The starting design is a 125-residue nanobody that lays its CDR3 loop along a strand of its target, a ParE-like toxin domain protein from a bacterial type II toxin-antitoxin system. All structures and binding effects here are computed, and none has been tested experimentally.

Target sequence: MYEIFLTNTANKSQKKLDKPLRLKIKDSLTQIANDPEGLGEKLTSPLTNIYSHHIKYTGKEFRIAYSIDTDNLIVIVHLIAAHENFYKKLKLLIDR

Starting nanobody: EVQLVESGGGVVQPGRSLRLSCAASGFTISSYGMHWVRQAPGKGLEWIGNIGRNGRTFYNPSLKSLVTISRDDSTNTLYLQMNSLRAEDTAIYYCARPKIPNIYSSDPDPEDYYWGKGTLVTVSS

The two are predicted to dock like this:
Amino acid sequence: MYEIFLTNTANKSQKKLDKPLRLKIKDSLTQIANDPEGLGEKLTSPLTNIYSHHIKYTGKEFRIAYSIDTDNLIVIVHLIAAHENFYKKLKLLIDR
Amino acid sequence: EVQLVESGGGVVQPGRSLRLSCAASGFTISSYGMHWVRQAPGKGLEWIGNIGRNGRTFYNPSLKSLVTISRDDSTNTLYLQMNSLRAEDTAIYYCARPKIPNIYSSDPDPEDYYWGKGTLVTVSS
Repeated sequence: MYEIFLTNTANKSQKKLDKPLRLKIKDSLTQIANDPEGLGEKLTSPLTNIYSHHIKYTGKEFRIAYSIDTDNLIVIVHLIAAHENFYKKLKLLIDR
Repeated sequence: EVQLVESGGGVVQPGRSLRLSCAASGFTISSYGMHWVRQAPGKGLEWIGNIGRNGRTFYNPSLKSLVTISRDDSTNTLYLQMNSLRAEDTAIYYCARPKIPNIYSSDPDPEDYYWGKGTLVTVSS
């Protein structure tokens, strides 16, 4: 089972969301920890080695972006955000 | 009952080293990711770092060269080694345990953790 580490950005972004959605996100994070490669979709270039898992909530789509350190069994969550701005925000984080 | 008791604080001179301890009871320390957090006078909480269940450590980048987190599973104790102490390192130091064992972050939300009462470190000439 993988450990889940939320970056500062990911943690702050999920705290803006209402409580039922935050609980659904925590459940999704637990599922990701059990099978991170199977549960998420691997993103294409230039976002190589990044996975995306999506959650539907009240007719809206939210996404969790993460990377996997298989050697240390750690999933690093980079971003949790609504679909509309997800890829723009993720690209800014990764270009660092 | 989950309890965390920090110790090892006190007055130290700049440039010296100090090791803090956090004695845990009511749970097995190696079953959780454990954190150190500090609060300087008049300031907010500053995350120092953590040690995961697998023993991997993550540190605040601004403190990475100055601190080391370790644990001793046989004594159920978490440690924070601090080197080359400066006046700005004066703070109350807390250890914290997440309520969910395998999910942690670089900016812990206080409501998601159990906290100790803290131990005061004063770095003064």

Numbering is sequential along each chain, with no antibody scheme. Binder N102, Y104 and S106 pair backbone to backbone with target I4 and L6. Binder W47, F58 and Y104 gather around target F5, and binder I103 rests against target I4 and L29. Salt bridges join binder R53, D109 and D112 to target E3, K15 and K26, respectively. This design is the first lead, and all mutations are in the binder.

## Variant 1: P101→V/N102→Q

Does P101→V/N102→Q lose or gain affinity relative to the starting design?

Result: It loses predicted affinity.

Binder P101 only grazes target E3, but binder N102 hydrogen-bonds to the backbone of target Y2 and I4. The variant has no reliable pose. Losing proline's rigidity or lengthening the amide side chain could each unsettle the loop.

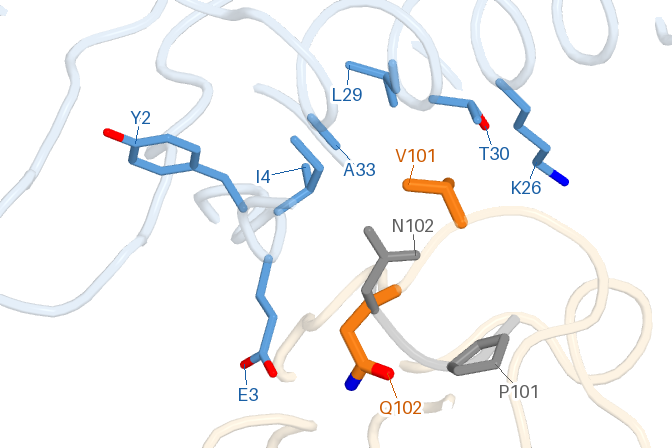
P101→V/N102→Q near target Y2, E3 and I4, with old side chains gray, new ones orange and target residues blue. Throughout, dashed lines are the polar contacts of just the one model drawn; only those that persist from model to model count as bonds in the text.

## Variant 2: G52→A

What effect does G52→A have on binding?

Result: None; predicted binding is about the same.

In CDR2, binder G52 has no steady contact. Alanine's methyl group reaches target E3 without evident benefit, so the starting design stays.

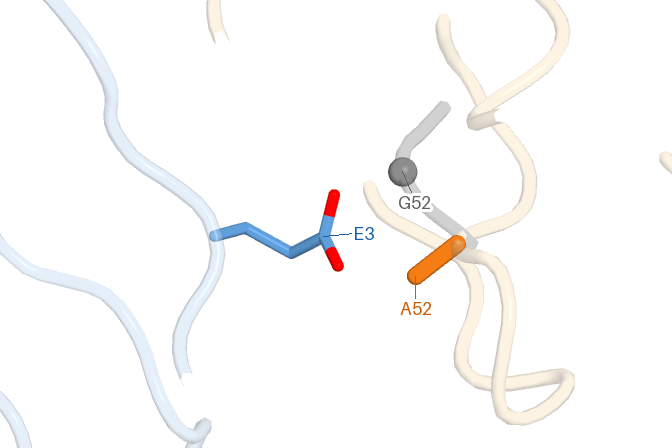
G52→A beside target E3.

## Variant 3: G33→A/R56→H

Would G33→A/R56→H bind less well than the current lead?

Result: No, it is predicted to bind better and becomes the lead.

Binder A33, in CDR1, brushes target E3, where glycine had no steady contact. In CDR2, histidine lies against target N72 and I74, as arginine did. These similar contacts don't explain the gain, and neither mutation can take sole credit.

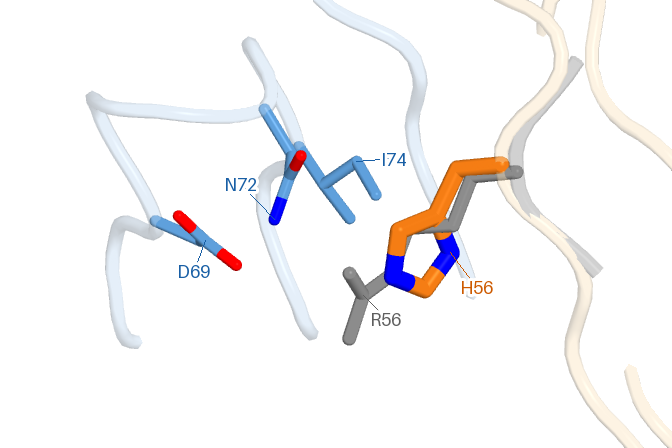
R56→H beside target D69, N72 and I74.

## Variant 4: R53→K/S105→T

Claim: R53→K/S105→T binds better than the current lead. Agree or disagree?

Result: Disagree; modeled binding is worse.

Lysine in CDR2 still touches target E3 but lacks arginine's salt bridge. Threonine in CDR3 keeps its bond to target N11 and trades packing against target L6 for a hydrogen bond to its backbone. Binder Y104 also loses its bond to target E3, so a looser hold there may contribute.

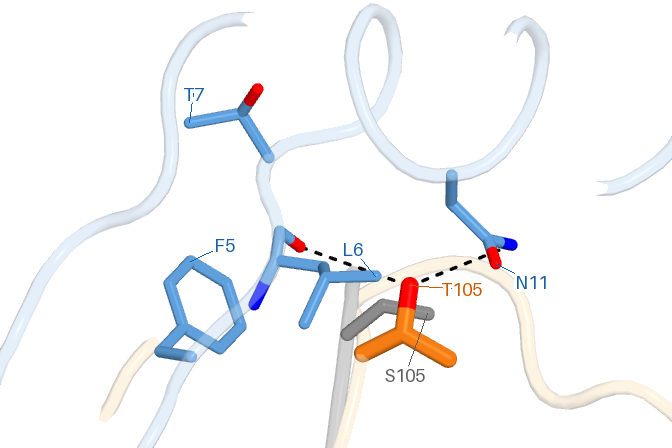
S105→T among target F5, L6, T7 and N11.

## Variant 5: A33→K

Does A33→K cost us anything in binding?

Result: Yes, the predicted loss is large.

Binder A33 only skims target E3, and with lysine no dependable pose emerges. Despite the nearby negative charge, there is probably too little room for a long side chain.

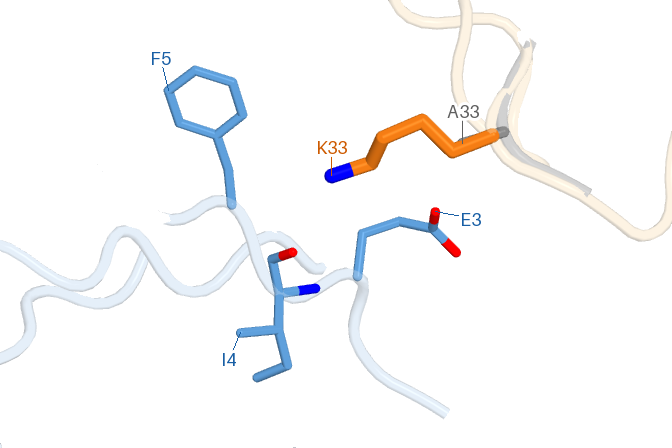
A33→K laid onto the earlier design's pose, near target E3, I4 and F5.

## Variant 6: I103→L/D107→G

Does affinity rise or fall with I103→L/D107→G?

Result: Computed affinity falls.

Leucine keeps isoleucine's contacts with target I4 and L29 and adds target L6. Glycine preserves the backbone hydrogen bond to target N11. The contacts don't account for the decline, though altered branching or a floppier CDR3 might.

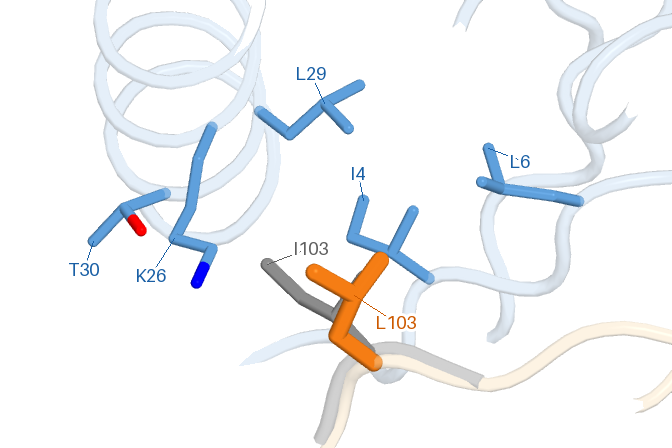
I103→L facing target I4, L6 and L29.

## Variant 7: N102→S

Which word describes the binding consequence of N102→S?

Result: Decline, predicted to be steep.

Serine keeps the backbone pairing with target I4 but gives up asparagine's bond to target Y2 and its packing against target E3. Binder Y104 loses its bond to that glutamate too. Serine may be too short to support this part of the interface.

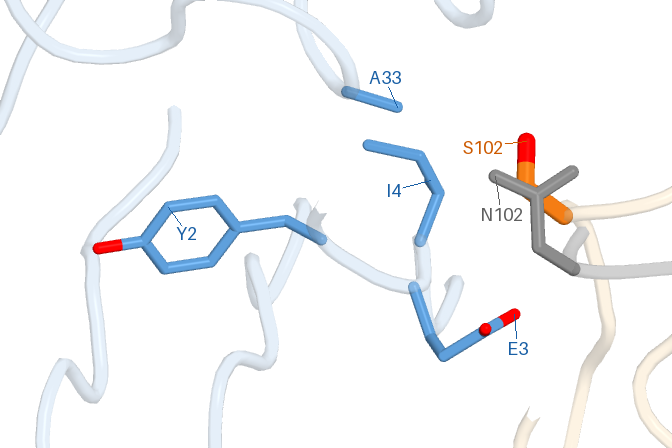
N102→S near target Y2, E3 and I4.

## Variant 8: H56→N/Y104→N

Would H56→N/Y104→N hold the target less tightly than the current lead?

Result: Yes, far less tightly in the prediction.

Binder H56 sits against target N72 and I74, whereas its replacement only grazes target D71 and N72. Binder N104 retains the backbone pairing and a bond to target E3, but loses tyrosine's packing on that residue. Binder F58 also leaves target F5. Both mutations remove a ring, so lost packing surface is a plausible cause.

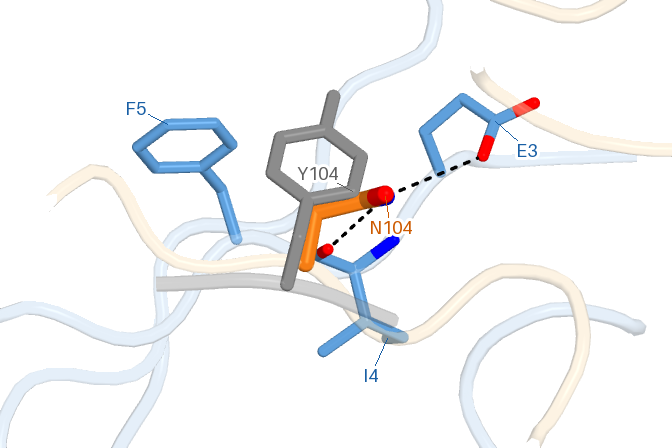
Y104→N alongside target E3, I4 and F5.

## Variant 9: N54→R

Claim: N54→R makes a better binder than the current lead. Agree or disagree?

Result: Agree; predicted binding improves, and the mutation is carried forward.

Binder N54, in CDR2, bonds to the backbone of target N72. Arginine instead bonds to the backbone of target M1, forms a salt bridge with target E3 and leans on target L73. Its reach may help, though CDR3 contacts shift too: binder S106 gains pairing with target L6, while binder N102 lets go of target Y2 and E3.

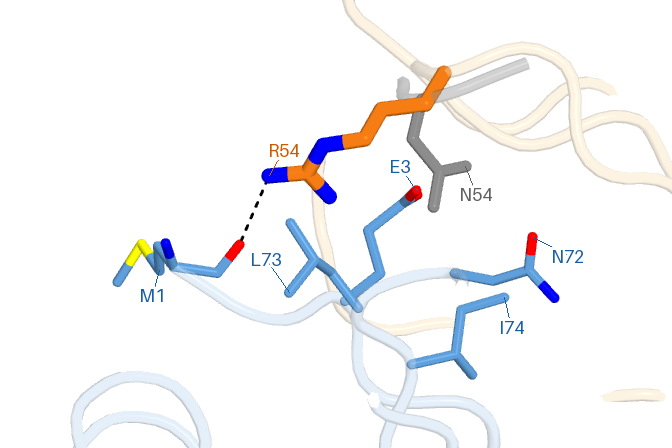
N54→R among target M1, E3, N72 and L73.

## Variant 10: I103→W

Is there a binding cost to I103→W?

Result: Yes, a heavy one is predicted.

In the current lead, binder I103 contacts target I4. Tryptophan also reaches target L6, K26 and L29, but binder R54 loses its links to target M1 and E3. The bulky ring may change how the nanobody sits, so touching more need not mean fitting better.

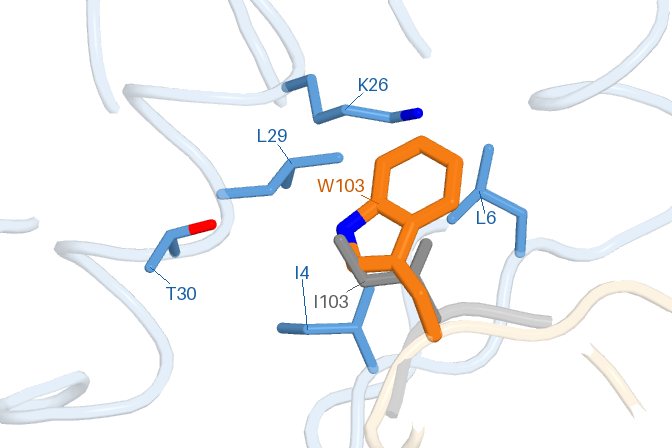
I103→W facing target I4, L6, K26 and L29.

## Variant 11: I100→V/N102→E

Does I100→V/N102→E gain or lose affinity against the current lead?

Result: It is expected to lose affinity.

The shorter valine hardly reaches target K26, where isoleucine rested. Glutamate keeps the backbone pairing with target I4 and adds a bond to target T30. Reduced packing, or extra negative charge near target E3, could outweigh that bond.

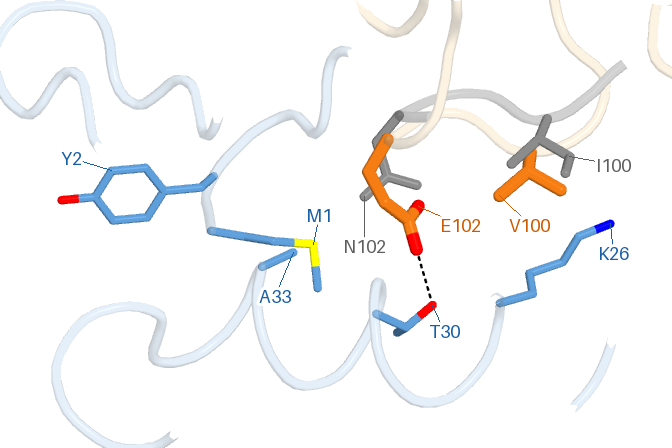
I100→V/N102→E near target Y2, K26 and T30.

## Variant 12: S105→F/S106→F

What does S105→F/S106→F mean for binding?

Result: Decline, and a large one in the model.

Binder F105 still touches target L6 and N11 but lacks serine's hydrogen bond to the target backbone. Binder F106 rests on target N8, giving up contact with target F5 and bonds to target L6 and N8. Large rings probably crowd a stretch where the chains run close together.

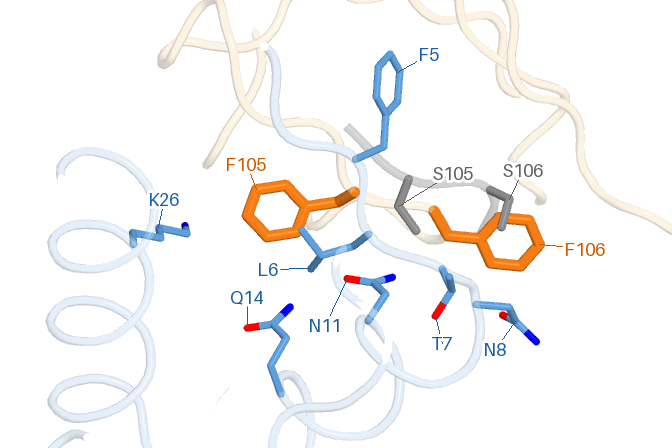
S105→F/S106→F beside target F5, L6, N8 and N11.

## Variant 13: S106→D

Would S106→D bind less well than the current lead?

Result: Yes, predicted binding is much weaker.

Aspartate merely brushes target F5 and N8, and serine's bonds to the backbone of target L6 and N8 disappear. Neighboring binder D107 loses its salt bridge to target K12. Together with the phenylalanine variant, this suggests that position 106 needs a small side chain.

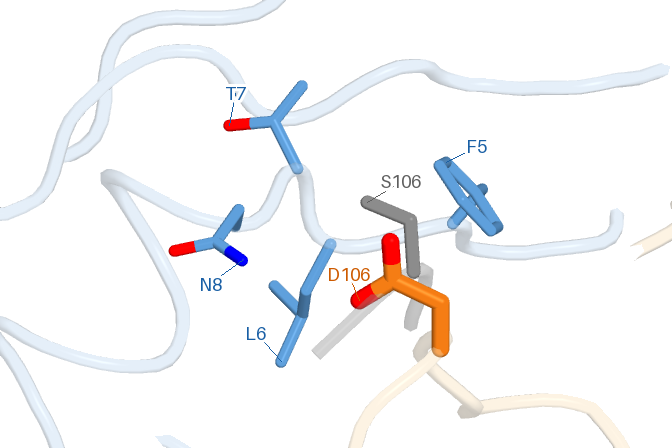
S106→D beside target F5, L6, T7 and N8.

## Variant 14: R53→N

Claim: R53→N improves on the current lead. Agree or disagree?

Result: Disagree; it is computed to bind worse.

Asparagine keeps both the backbone hydrogen bond and the packing with target E3, so local contacts don't explain the loss. Since the lysine variant also fell behind, arginine may offer something beyond charge.

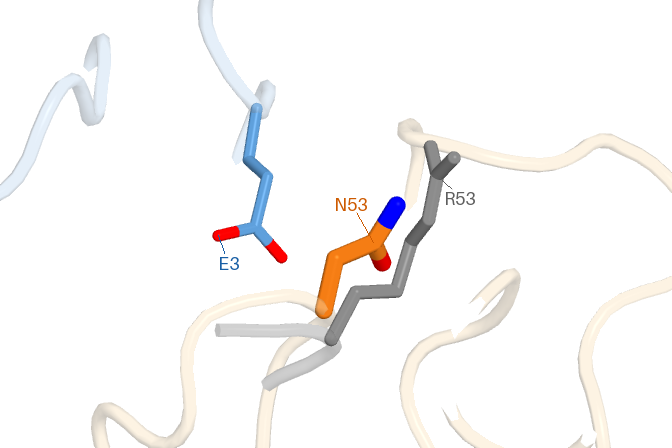
R53→N next to target E3.

## Variant 15: I103→V

Does I103→V give up any binding?

Result: Yes, a great deal, according to the prediction.

Valine still touches target I4, but binder I100 loses contact with target K26. With the leucine and tryptophan variants also trailing, this hydrophobic site seems to favor isoleucine's particular size and shape.

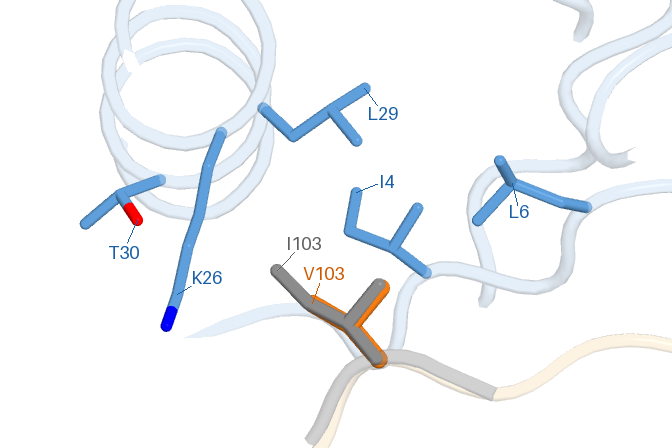
I103→V facing target I4, K26 and L29.

## Variant 16: G52→A

Does G52→A lose or gain affinity when made in the current lead?

Result: It gains predicted affinity and takes the lead.

Glycine grazes target E3, and alanine lightly touches target I74 as well. Binder R54 loses its links to target M1 and E3, so those appear dispensable. The methyl group may fill a small gap or steady CDR2. It made little difference in the starting design, which suggests its value depends on the mutations adopted since.

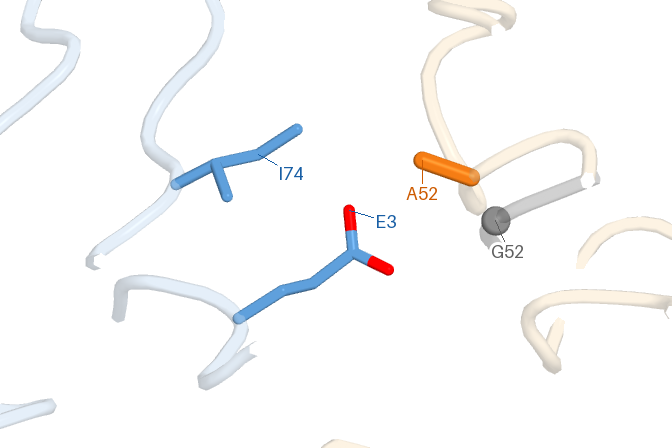
G52→A near target E3 and I74.

## Variant 17: A52→K

What verdict sums up the binding effect of A52→K?

Result: Decline, predicted to be severe.

Alanine's light contacts with target E3 and I74 give way to a complex with no trustworthy pose. As at binder position 33, lysine probably does not fit.

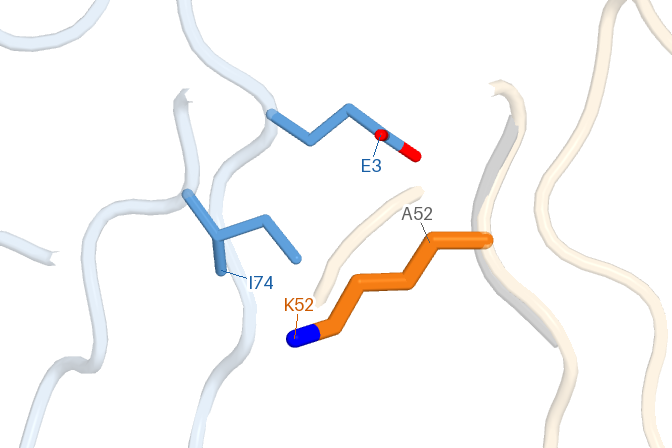
A52→K laid onto the earlier design's pose, near target E3 and I74.

## What the target wants

The best design is variant 16, carrying G33→A/G52→A/N54→R/R56→H. It is predicted to bind far better than the start, with a confidently modeled interface.

Final nanobody: EVQLVESGGGVVQPGRSLRLSCAASGFTISSYAMHWVRQAPGKGLEWIGNIARRGHTFYNPSLKSLVTISRDDSTNTLYLQMNSLRAEDTAIYYCARPKIPNIYSSDPDPEDYYWGKGTLVTVSS

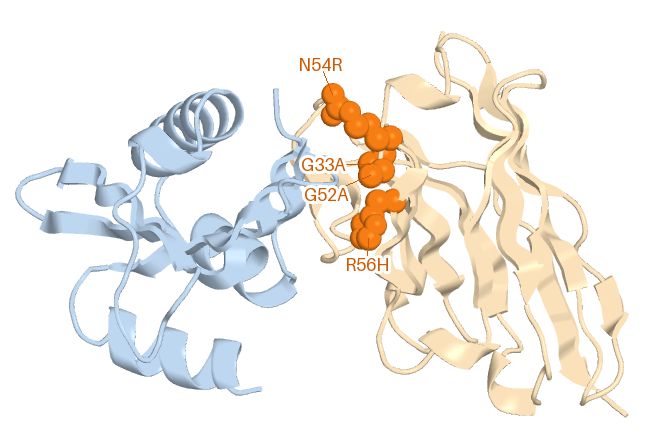
The final complex, with the target pale blue, the binder pale orange and side chains that differ from the start as orange spheres.

The predictions favor a CDR3 that pairs its backbone with target I4 and L6. On the binder, that goes with asparagine at 102, isoleucine at 103 against target I4 and L29, and a small serine at 106. Binder I100, Y104 and S105 look worth keeping, though each was changed only alongside another mutation. The loop's acidic residues complement target K12 and K15.

Outside CDR3, the favored binder keeps aromatic W47 and F58 against target F5. It has arginines at 53 and 54 against target E3 and L73, a small alanine at 52, and the pair of alanine at 33 and histidine at 56, the latter on target N72 and I74.

The predictions argue against lysine at binder positions 33 and 52, shortening 102, resizing 103, and adding bulk or negative charge at 106.